# Redesigning a minibinder against a fungal kinase domain protein

The target is a fungal-type protein kinase domain-containing protein from Hypholoma sublateritium.

Target sequence: MVQLIGYRFNGPNLCRLAKGMVGQDCTVLLAALGLILEEFEERPDGFRIEAIPPPDNDPLAEDVNIIFVIWASSRREPIPFKKVRRLPRMQEAKDFLRDKGFPEIDQWRLIRTYLD

Starting binder sequence: MRLRRDGWDVEVERLSRNEYRVRLESPDVRIEFTVRAGRRPDSARIVSIRMSSDPENTDFKDVLNIVFDAVREARR

The predicted pose of the binder on its target:
């Protein structure tokens, strides 16, 4: 089990991210996701995005989770978001997203999900 | 493995121990996913997406759910 902490991306934000990363206007959500996945694969020391299934048996779970990963941990116990916010990687992630078209990133909330 | 979901013909091919190719096909569109499976049966992530033409609809979350369900079925 891997604990993932990061920012959740919806469809419009995926299109905006794809435009920021590759310079192409993209209105088709699957195409945007595919371009983003391809770009991050070519950057082995960079950030990544995960498209993973929602948790089983959670009636409040959204469908597929799209998460821009800031921190991944093998620990099952929830890591406090306060600890993640103090990591150098947190600032690096915010700088990256601001550069790619998200000046409002400081207003976004962290989420936690699990990749079993 | 082959199945039909929500108007898509779905084919799942195991590429390796932990990688699957899922092809969704309709009369107008072909979409191909590479999915990496984790240790647990319901653990997966999408690695890549290739498509023959842009699907214009907004069923992107439904499509991804079909892909994950198909991999889960293929792993049983």
């Amino acid at each position: 089990m891997v604990q993932l902490i990061g920012y959740r991306f919806n469809g419009p934000n995926l299109c905006r991210l794809a435009k920021g990363m590759v310079g192409q206007d993209c209105t088709v959500l699957l195409a945007a996701l595919g371009l983003i996945l391809e770009e991050f694969e070519e950057r082995p020391d960079g950030f990544r995005i995960e498209a993973i299934p929602p948790p089983d048996n959670d009636p409040l779970a959204e469908d597929v989770n799209i998460i821009f990963v800031i921190w991944a941990s093998s620990r099952r116990e929830p890591i406090p978001f306060k600890k993640v916010r103090r990591l150098p990687r947190m600032q690096e992630a915010k700088d990256f997203l601001r550069d790619k078209g998200f000046p409002e990133i400081d207003q976004w909330r962290l989420i936690r999900t699990y990749l079993d | 493995m082959r199945l039909r979901r929500d108007g898509w013909d779905v084919e799942v091919e195991r590429l390796s121990r932990n990688e699957y190719r899922v092809r969704l096909e309709s009369p107008d569109v072909r979409i191909e996913f590479t999915v990496r499976a984790g240790r647990r049966p319901d653990s997966a992530r999408i690695v890549s997406i290739r498509m023959s033409s842009d699907p214009e609809n907004t069923d992107f979350k439904d499509v991804l759910n079909i892909v994950f369900d198909a991999v889960r079925e293929a792993r049983r």

All structures and binding effects described here are computed predictions, and none is an experimental measurement.

## 1. R45M

Binder R45, on the fifth strand, forms a salt bridge with target E50. Replacing it with methionine is predicted to diminish binding, so the starting sequence remains the working design. M45 only grazes target E50, A51 and L115, and binder I46 stops packing against target A51. Losing the charge pair is the likely cost.

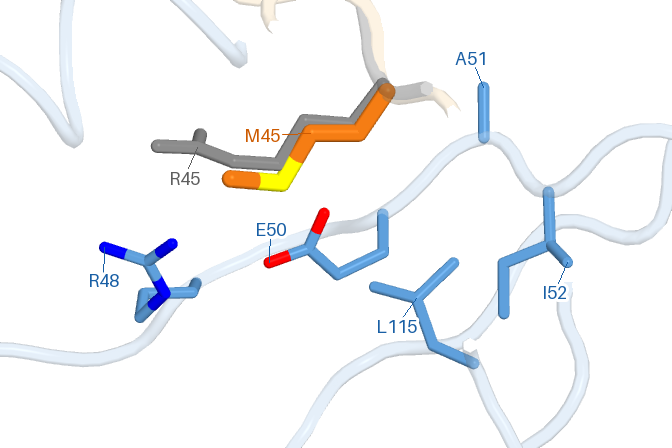
R45M near target E50, A51 and L115, with the old side chain gray, the new one orange and target residues blue. Dashes in these pictures mark polar contacts in a single prediction; the text counts only contacts that most of the models share.

## 2. R36E/D42N/K61A

In the binder, strand residue R36 has no steady target contact, loop residue D42 lies near the like-charged target D56, and helix residue K61 forms a salt bridge with target D63.

The candidate comes out ahead in the prediction and becomes the working design. N42 hydrogen-bonds to target D56, E36 stays out of contact, and A61 gives up the bridge. Trading repulsion for a hydrogen bond plausibly helps, though no replacement is tested alone.

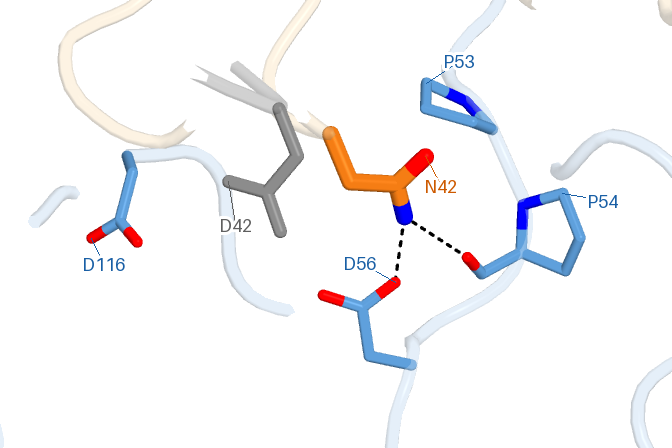
D42N beside target P53, P54, D56 and D116.

## 3. R40Y/I49Q/L64M

Binder loop residue R40 forms salt bridges with target D56 and D116. Strand residue I49 rests against target L33, G34 and L37, and helix residue L64 against target L30 and V64.

Predicted binding diminishes sharply, and the candidate is dropped. Y40 loses the bridges, and M64 trades target L30 for L33. Q49 hydrogen-bonds to the target's L30 backbone but leaves L33 and L37; a polar amide may suit this greasy helix face poorly.

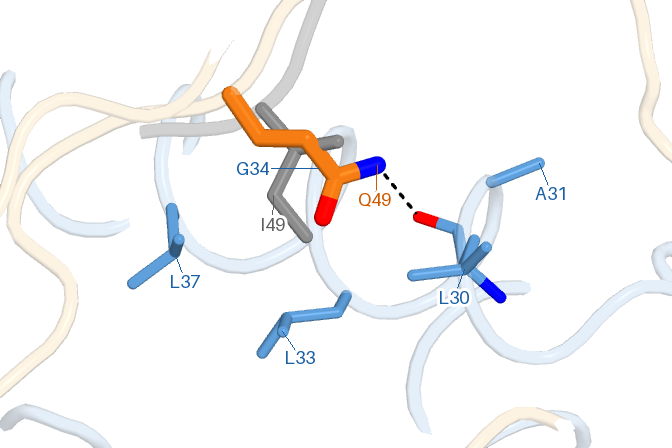
I49Q with target L30, L33, G34 and L37.

## 4. S43E/A44L/R45H

Binder loop residue S43 hydrogen-bonds to the backbone of target D116. On the adjoining strand, A44 brushes target A51, I52, P53 and L115, and R45 pairs with target E50.

Together the replacements are predicted to boost binding, and they are carried forward. E43 lies against target V2 and L115, L44 makes only light contact, and H45 hydrogen-bonds to target E50. Binder N65, F68 and R72 gain packing with target P54, A51 and D56, respectively, while backbone bonds to target A51 and D116 and the salt bridge to D116 disappear. The benefit may come from a reseated binder helix.

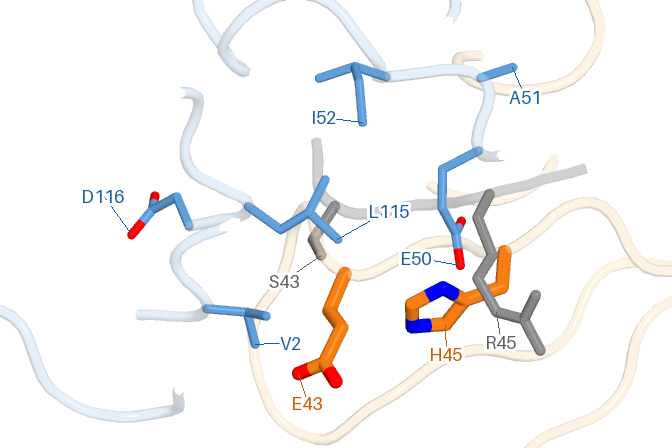
R45H and S43E among target V2, E50, L115 and D116.

## 5. H45L/V63I/F68L

Binder H45 hydrogen-bonds to target E50. On the binder helix, V63 touches target L30, and F68 covers target A51, I52 and P53.

This candidate falls far behind in the prediction and is set aside. It has no reliable placement on the target, so its contacts cannot be read. Removing both a polar partner for E50 and a broad aromatic ring could be responsible.

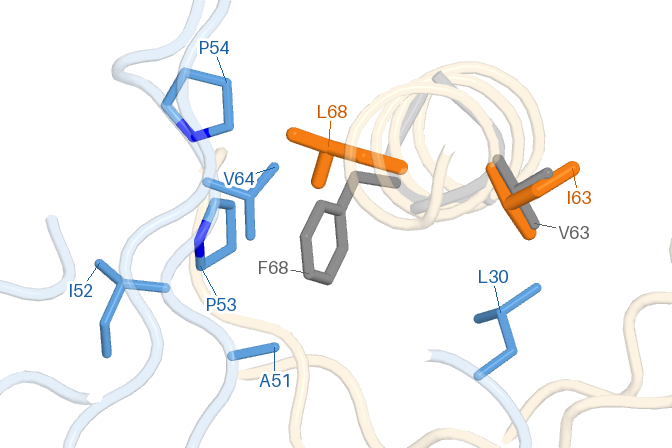
F68L and V63I, overlaid on the working design's pose, near target L30, A51, I52 and P53.

## 6. V47I/I49V/N65V

Binder strand residue V47 skims target L37, while I49 meets target L33, G34 and L37. Helix residue N65 touches target P54 and hydrogen-bonds to the target's E62 backbone.

The prediction puts the candidate far behind. I47 adds no packing, V49 no longer reaches L37, and V65 cannot make the side-chain hydrogen bond. Binder N42 also loses its bond to the target's P54 backbone. These losses probably add up.

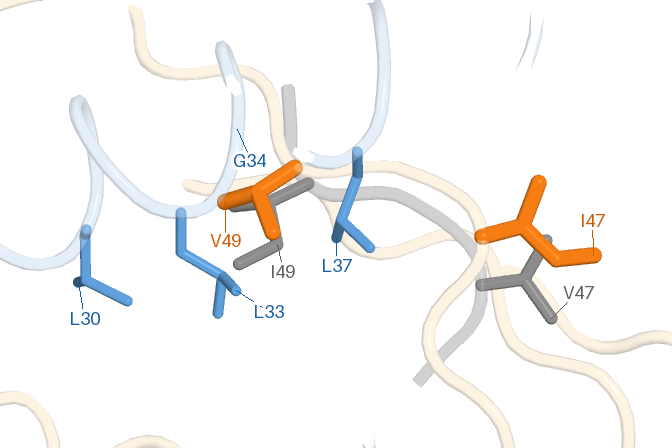
I49V and V47I facing target L33, G34 and L37.

## 7. F60L/N65G/R72M

All three positions lie on the binder helix. F60 nestles among target L14, L29, L30, L33 and I66, N65 engages target P54 and E62, and R72 forms a salt bridge with target D56.

Binding is predicted to diminish greatly. L60 keeps target L29 and L33 and adds V64, but loses the rest; G65 and M72 surrender their polar links. Despite new contacts from binder R40 and T58, a less well filled pocket and a helix loosened by glycine are plausible causes.

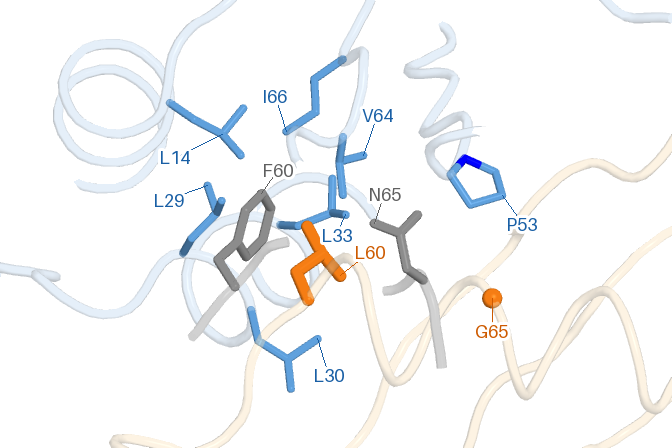
F60L and N65G with target L14, L29, L30, L33, P53 and I66.

## 8. I31S/P55N/N65H

Binder strand residue I31 grazes target L30, binder loop residue P55 sits against target V28 and L30, and N65 bonds to the target's E62 backbone.

The candidate comes out behind in the prediction. H65 finds target P54, A61 and V64, with a hydrogen bond to the A61 backbone, but S31 loses contact and N55 merely brushes V28. Thinner nonpolar cover around target L30 may outweigh what histidine adds.

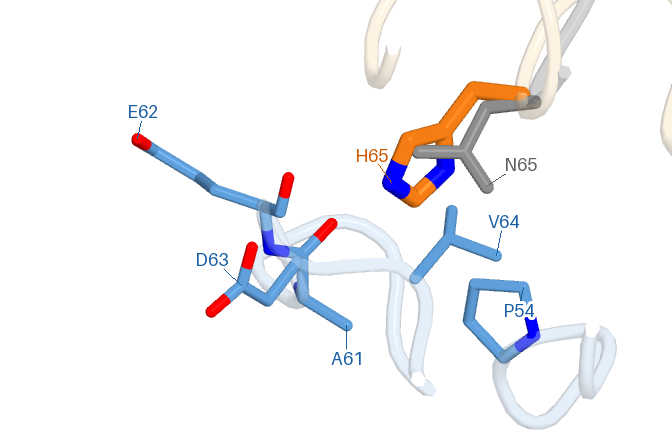
N65H beside target P54, A61, E62 and V64.

## 9. V47L/N65D/R76M

Binder V47 lightly touches target L37, the terminal R76 lightly touches target D56, and N65 bonds to the target's E62 backbone.

A large loss of binding is predicted, with no dependable pose. One possible reason is that aspartate lacks asparagine's hydrogen-bond donor and brings negative charge toward an acidic target loop.

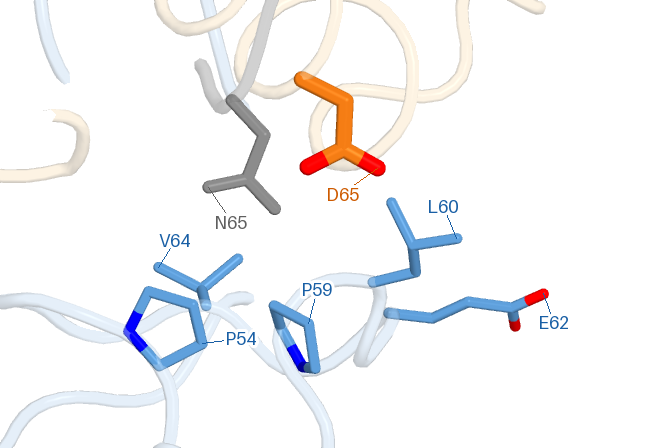
N65D near target P54, E62 and V64.

## 10. H45R

Binder H45 hydrogen-bonds to target E50, and this replacement restores the original arginine. Predicted binding is essentially unchanged, so the working design keeps histidine. R45 lies against E50 without its earlier salt bridge and sits near the like-charged target R48. The tie suggests that histidine alone does not explain the gain of candidate 4.

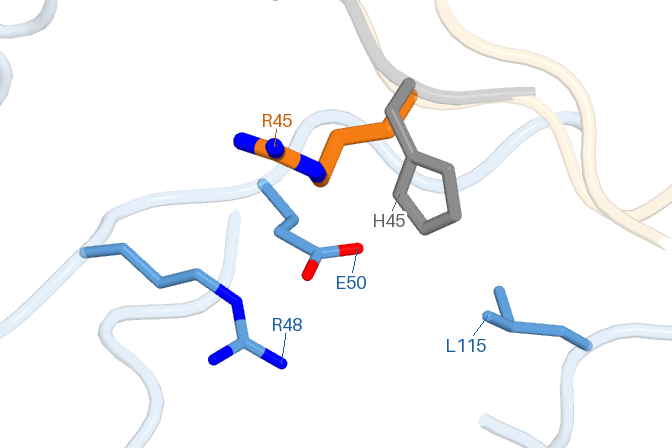
H45R with target R48, E50 and L115.

## 11. S48D/N65W/F68L

Binder strand residue S48 grazes target L37, N65 engages target P54 and E62, and F68 spans target A51 to P53.

This combination lands far behind in the prediction, and its position on the target is uncertain. Charge beside a leucine, a bulky tryptophan and a missing phenyl ring could each contribute. Candidate 5 shares F68L, which makes that replacement suspect without isolating it.

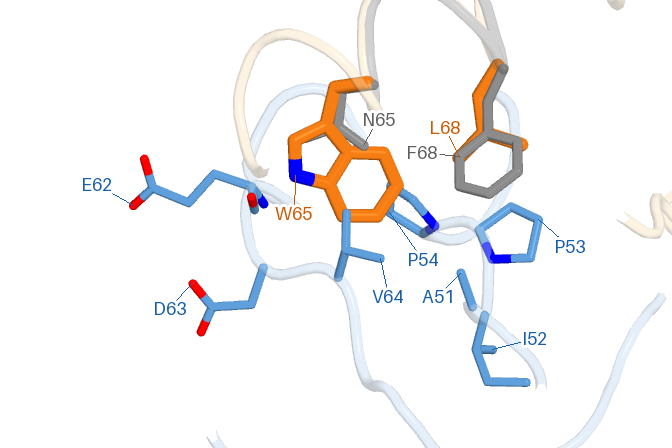
F68L and N65W, overlaid on the working design's pose, near target A51, P53, P54 and E62.

## 12. R40K/V63L/L64F

Binder R40 now rests against target M1 and D116. V63 and L64 both touch target L30, and L64 also meets target V64.

Although chemically conservative, these replacements are predicted to diminish binding greatly. K40 loses steady contact, L63 scarcely reaches L30, and F64 adds target L33. Binder I49 loses target G34, and binder P55 loses target V28, so the larger ring may be displacing its neighbors.

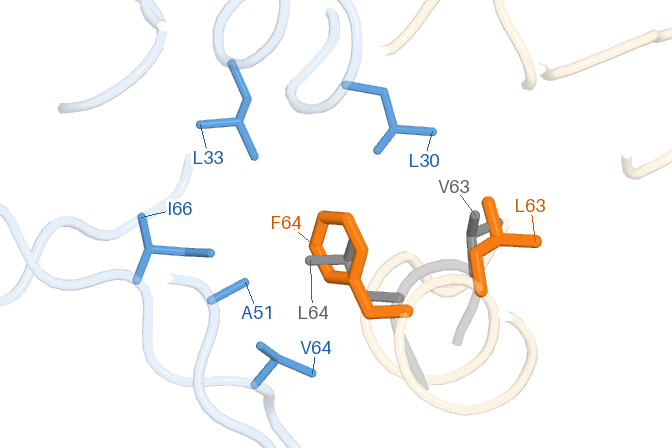
L64F and V63L beside target L30, L33 and V64.

## 13. P41R/I46V/F68R

Binder loop residue P41 skims target D116, strand residue I46 skims target L37 and A51, and F68 covers target A51 to P53.

The candidate trails far behind in the prediction and yields no trustworthy pose. Arginine at 68 would put charge on a nonpolar patch, and removing proline may loosen the loop.

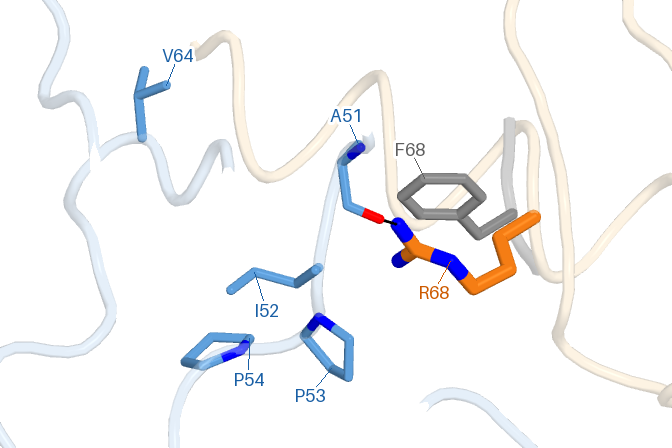
F68R near target A51, I52, P53 and V64.

## 14. F33L

Binder F33, on the fourth strand, leans on target L30. Leucine here is predicted to diminish binding sharply. The new side chain makes no steady target contact, and binder N42 loses its bond to the target's P54 backbone. Leucine seems too short to reach L30, and the ring may also brace the binder's own fold.

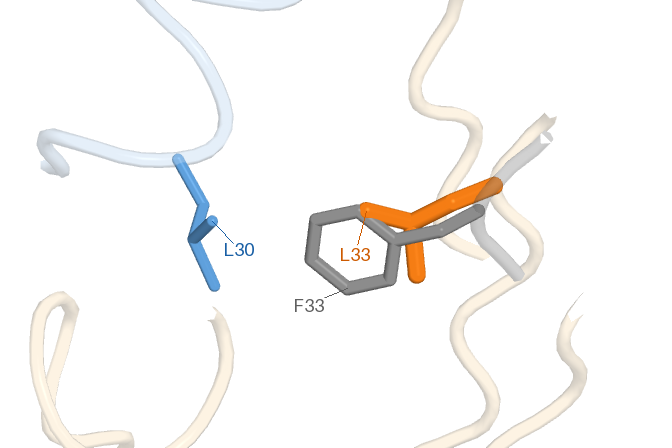
F33L opposite target L30.

## 15. N42I/F68I/R72N

Binder N42 hydrogen-bonds to the backbone of target P53 and P54, F68 covers target A51 to P53, and R72 pairs with target D56.

The prediction places this candidate far behind, without a reliable binding arrangement. Isoleucine offers neither asparagine's hydrogen bonds nor phenylalanine's flat surface, and N72 has no charge, so several neighboring supports probably go at once.

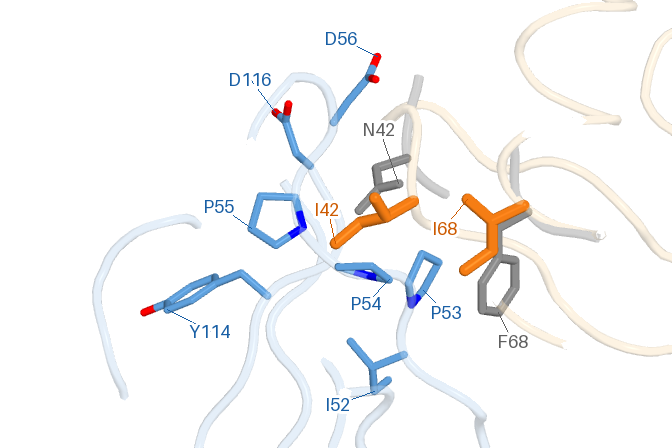
N42I and F68I, overlaid on the working design's pose, near target I52, P53, P54 and D116.

## 16. E43V

Binder loop residue E43 lies against target V2 and L115. With valine, predicted binding diminishes greatly and no convincing pose emerges. The contacts do not explain this, since both partners are nonpolar. Valine may be too short, or its branching may disturb the loop.

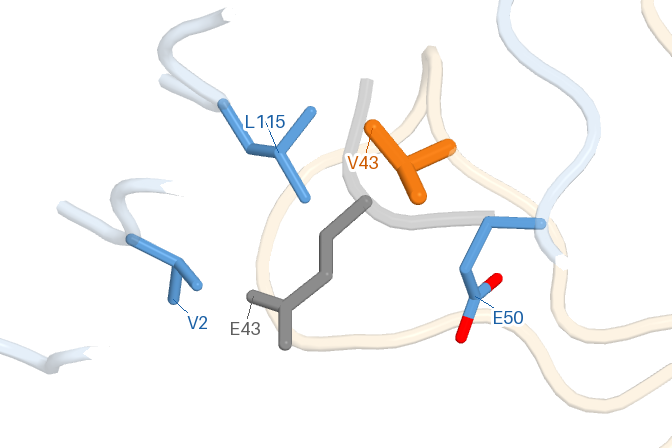
E43V with target V2, E50 and L115.

## 17. F33M/R40M/F60I

Binder F33 touches target L30, R40 touches target M1 and D116, and F60 sits among target L14, L29, L30, L33 and I66.

This candidate comes out behind in the prediction. Both methionines keep their predecessors' partners, and binder I31 and I49 gain target L30, but I60 loses L14 and I66. An underfilled pocket is a reasonable inference, as with F60L, though neither is tested alone.

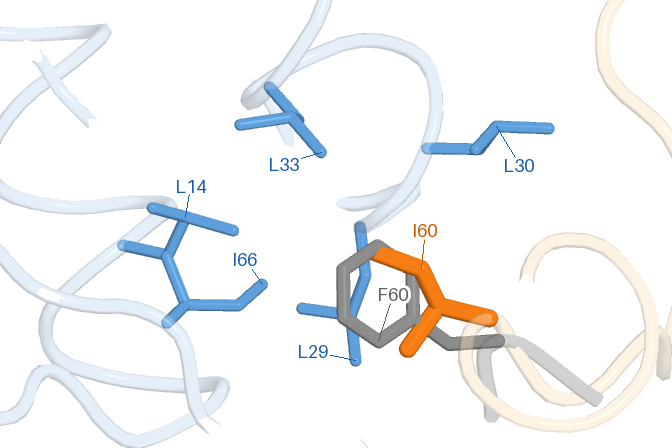
F60I among target L14, L29, L30, L33 and I66.

## 18. N42R

Binder N42 bonds to the backbone of target P53 and P54 and rests against target P53 and D116. Arginine is predicted to boost binding and enters the working design.

R42 hydrogen-bonds to the backbone of target P53 and Y114, lies along target P53, P55 and L115, and pairs its own backbone with that of L115. Binder P41 and E43 gain packing with target D116 and M1, respectively. Arginine's length and hydrogen-bond donors appear to link the target's proline-rich loop to its C-terminal segment.

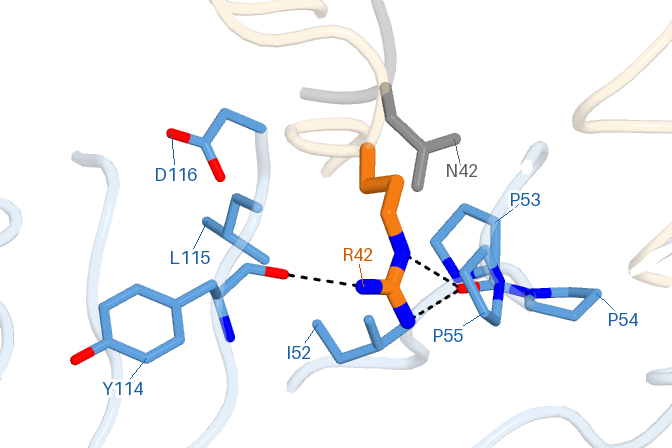
N42R with target P53, P55, Y114 and L115.

## 19. R42L/L64I/R72H

Binder R42 bonds to the target backbone at P53, Y114 and L115. L64 touches target V64, and R72 now only brushes target P53, P54 and D56.

The candidate falls far behind in the prediction and is discarded. L42 engages only target D116, I64 keeps target V64, and H72 loses contact. Binder F33, P41 and N65 also lose packing. Dismantling the arginine's network probably contributes, though the helix replacements may too.

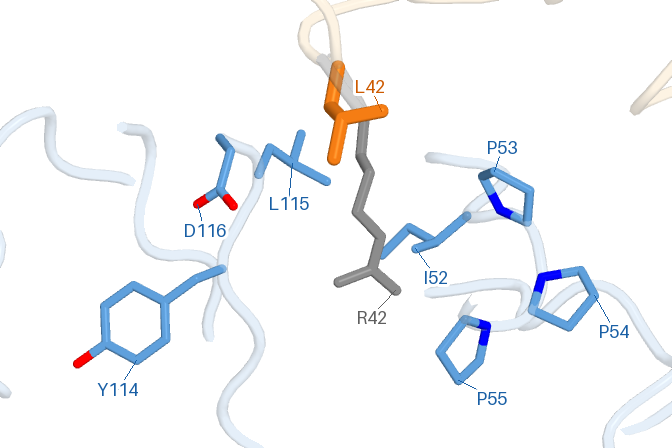
R42L near target P53, Y114, L115 and D116.

## What this target wants from a binder

The best design is candidate 18, which carries R36E/D42R/S43E/A44L/R45H/K61A relative to the start. It comes out far ahead of the starting design in the prediction, with a confidently modelled interface.

Final binder sequence: MRLRRDGWDVEVERLSRNEYRVRLESPDVRIEFTVEAGRRPRELHIVSIRMSSDPENTDFADVLNIVFDAVREARR

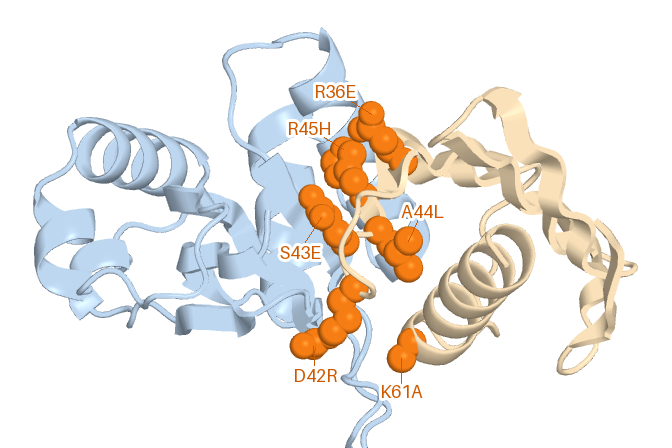
The final complex, with the target pale blue, the binder pale orange and side chains that differ from the start as orange spheres.

The predictions favor nonpolar cover over the target surface from V28 to L37, supplied by binder F33, I46, I49, M51, P55, F60 and V63. The case for phenylalanine over leucine at 33 is direct. Support for an aromatic ring at 60 and isoleucine at 49 comes from combined replacements, as does support for binder L64 and F68 against target V64, A51 and P53, and for N65 as a hydrogen-bond partner of the target's E62 backbone.

Near the target's chain ends and proline-rich loop, the predictions favor long polar side chains on the binder: arginine at 42 to reach exposed backbone, and glutamate over valine at 43. At 45, histidine or arginine suits target E50.

They disfavor shortening the hydrophobic anchors, making them polar or charged, and placing nonpolar residues at binder positions 42 or 45. Acidic side chains at 42 or 65, near the target's acidic loop, and extra bulk at 63 and 64 also look unfavorable, although that evidence comes only from grouped replacements.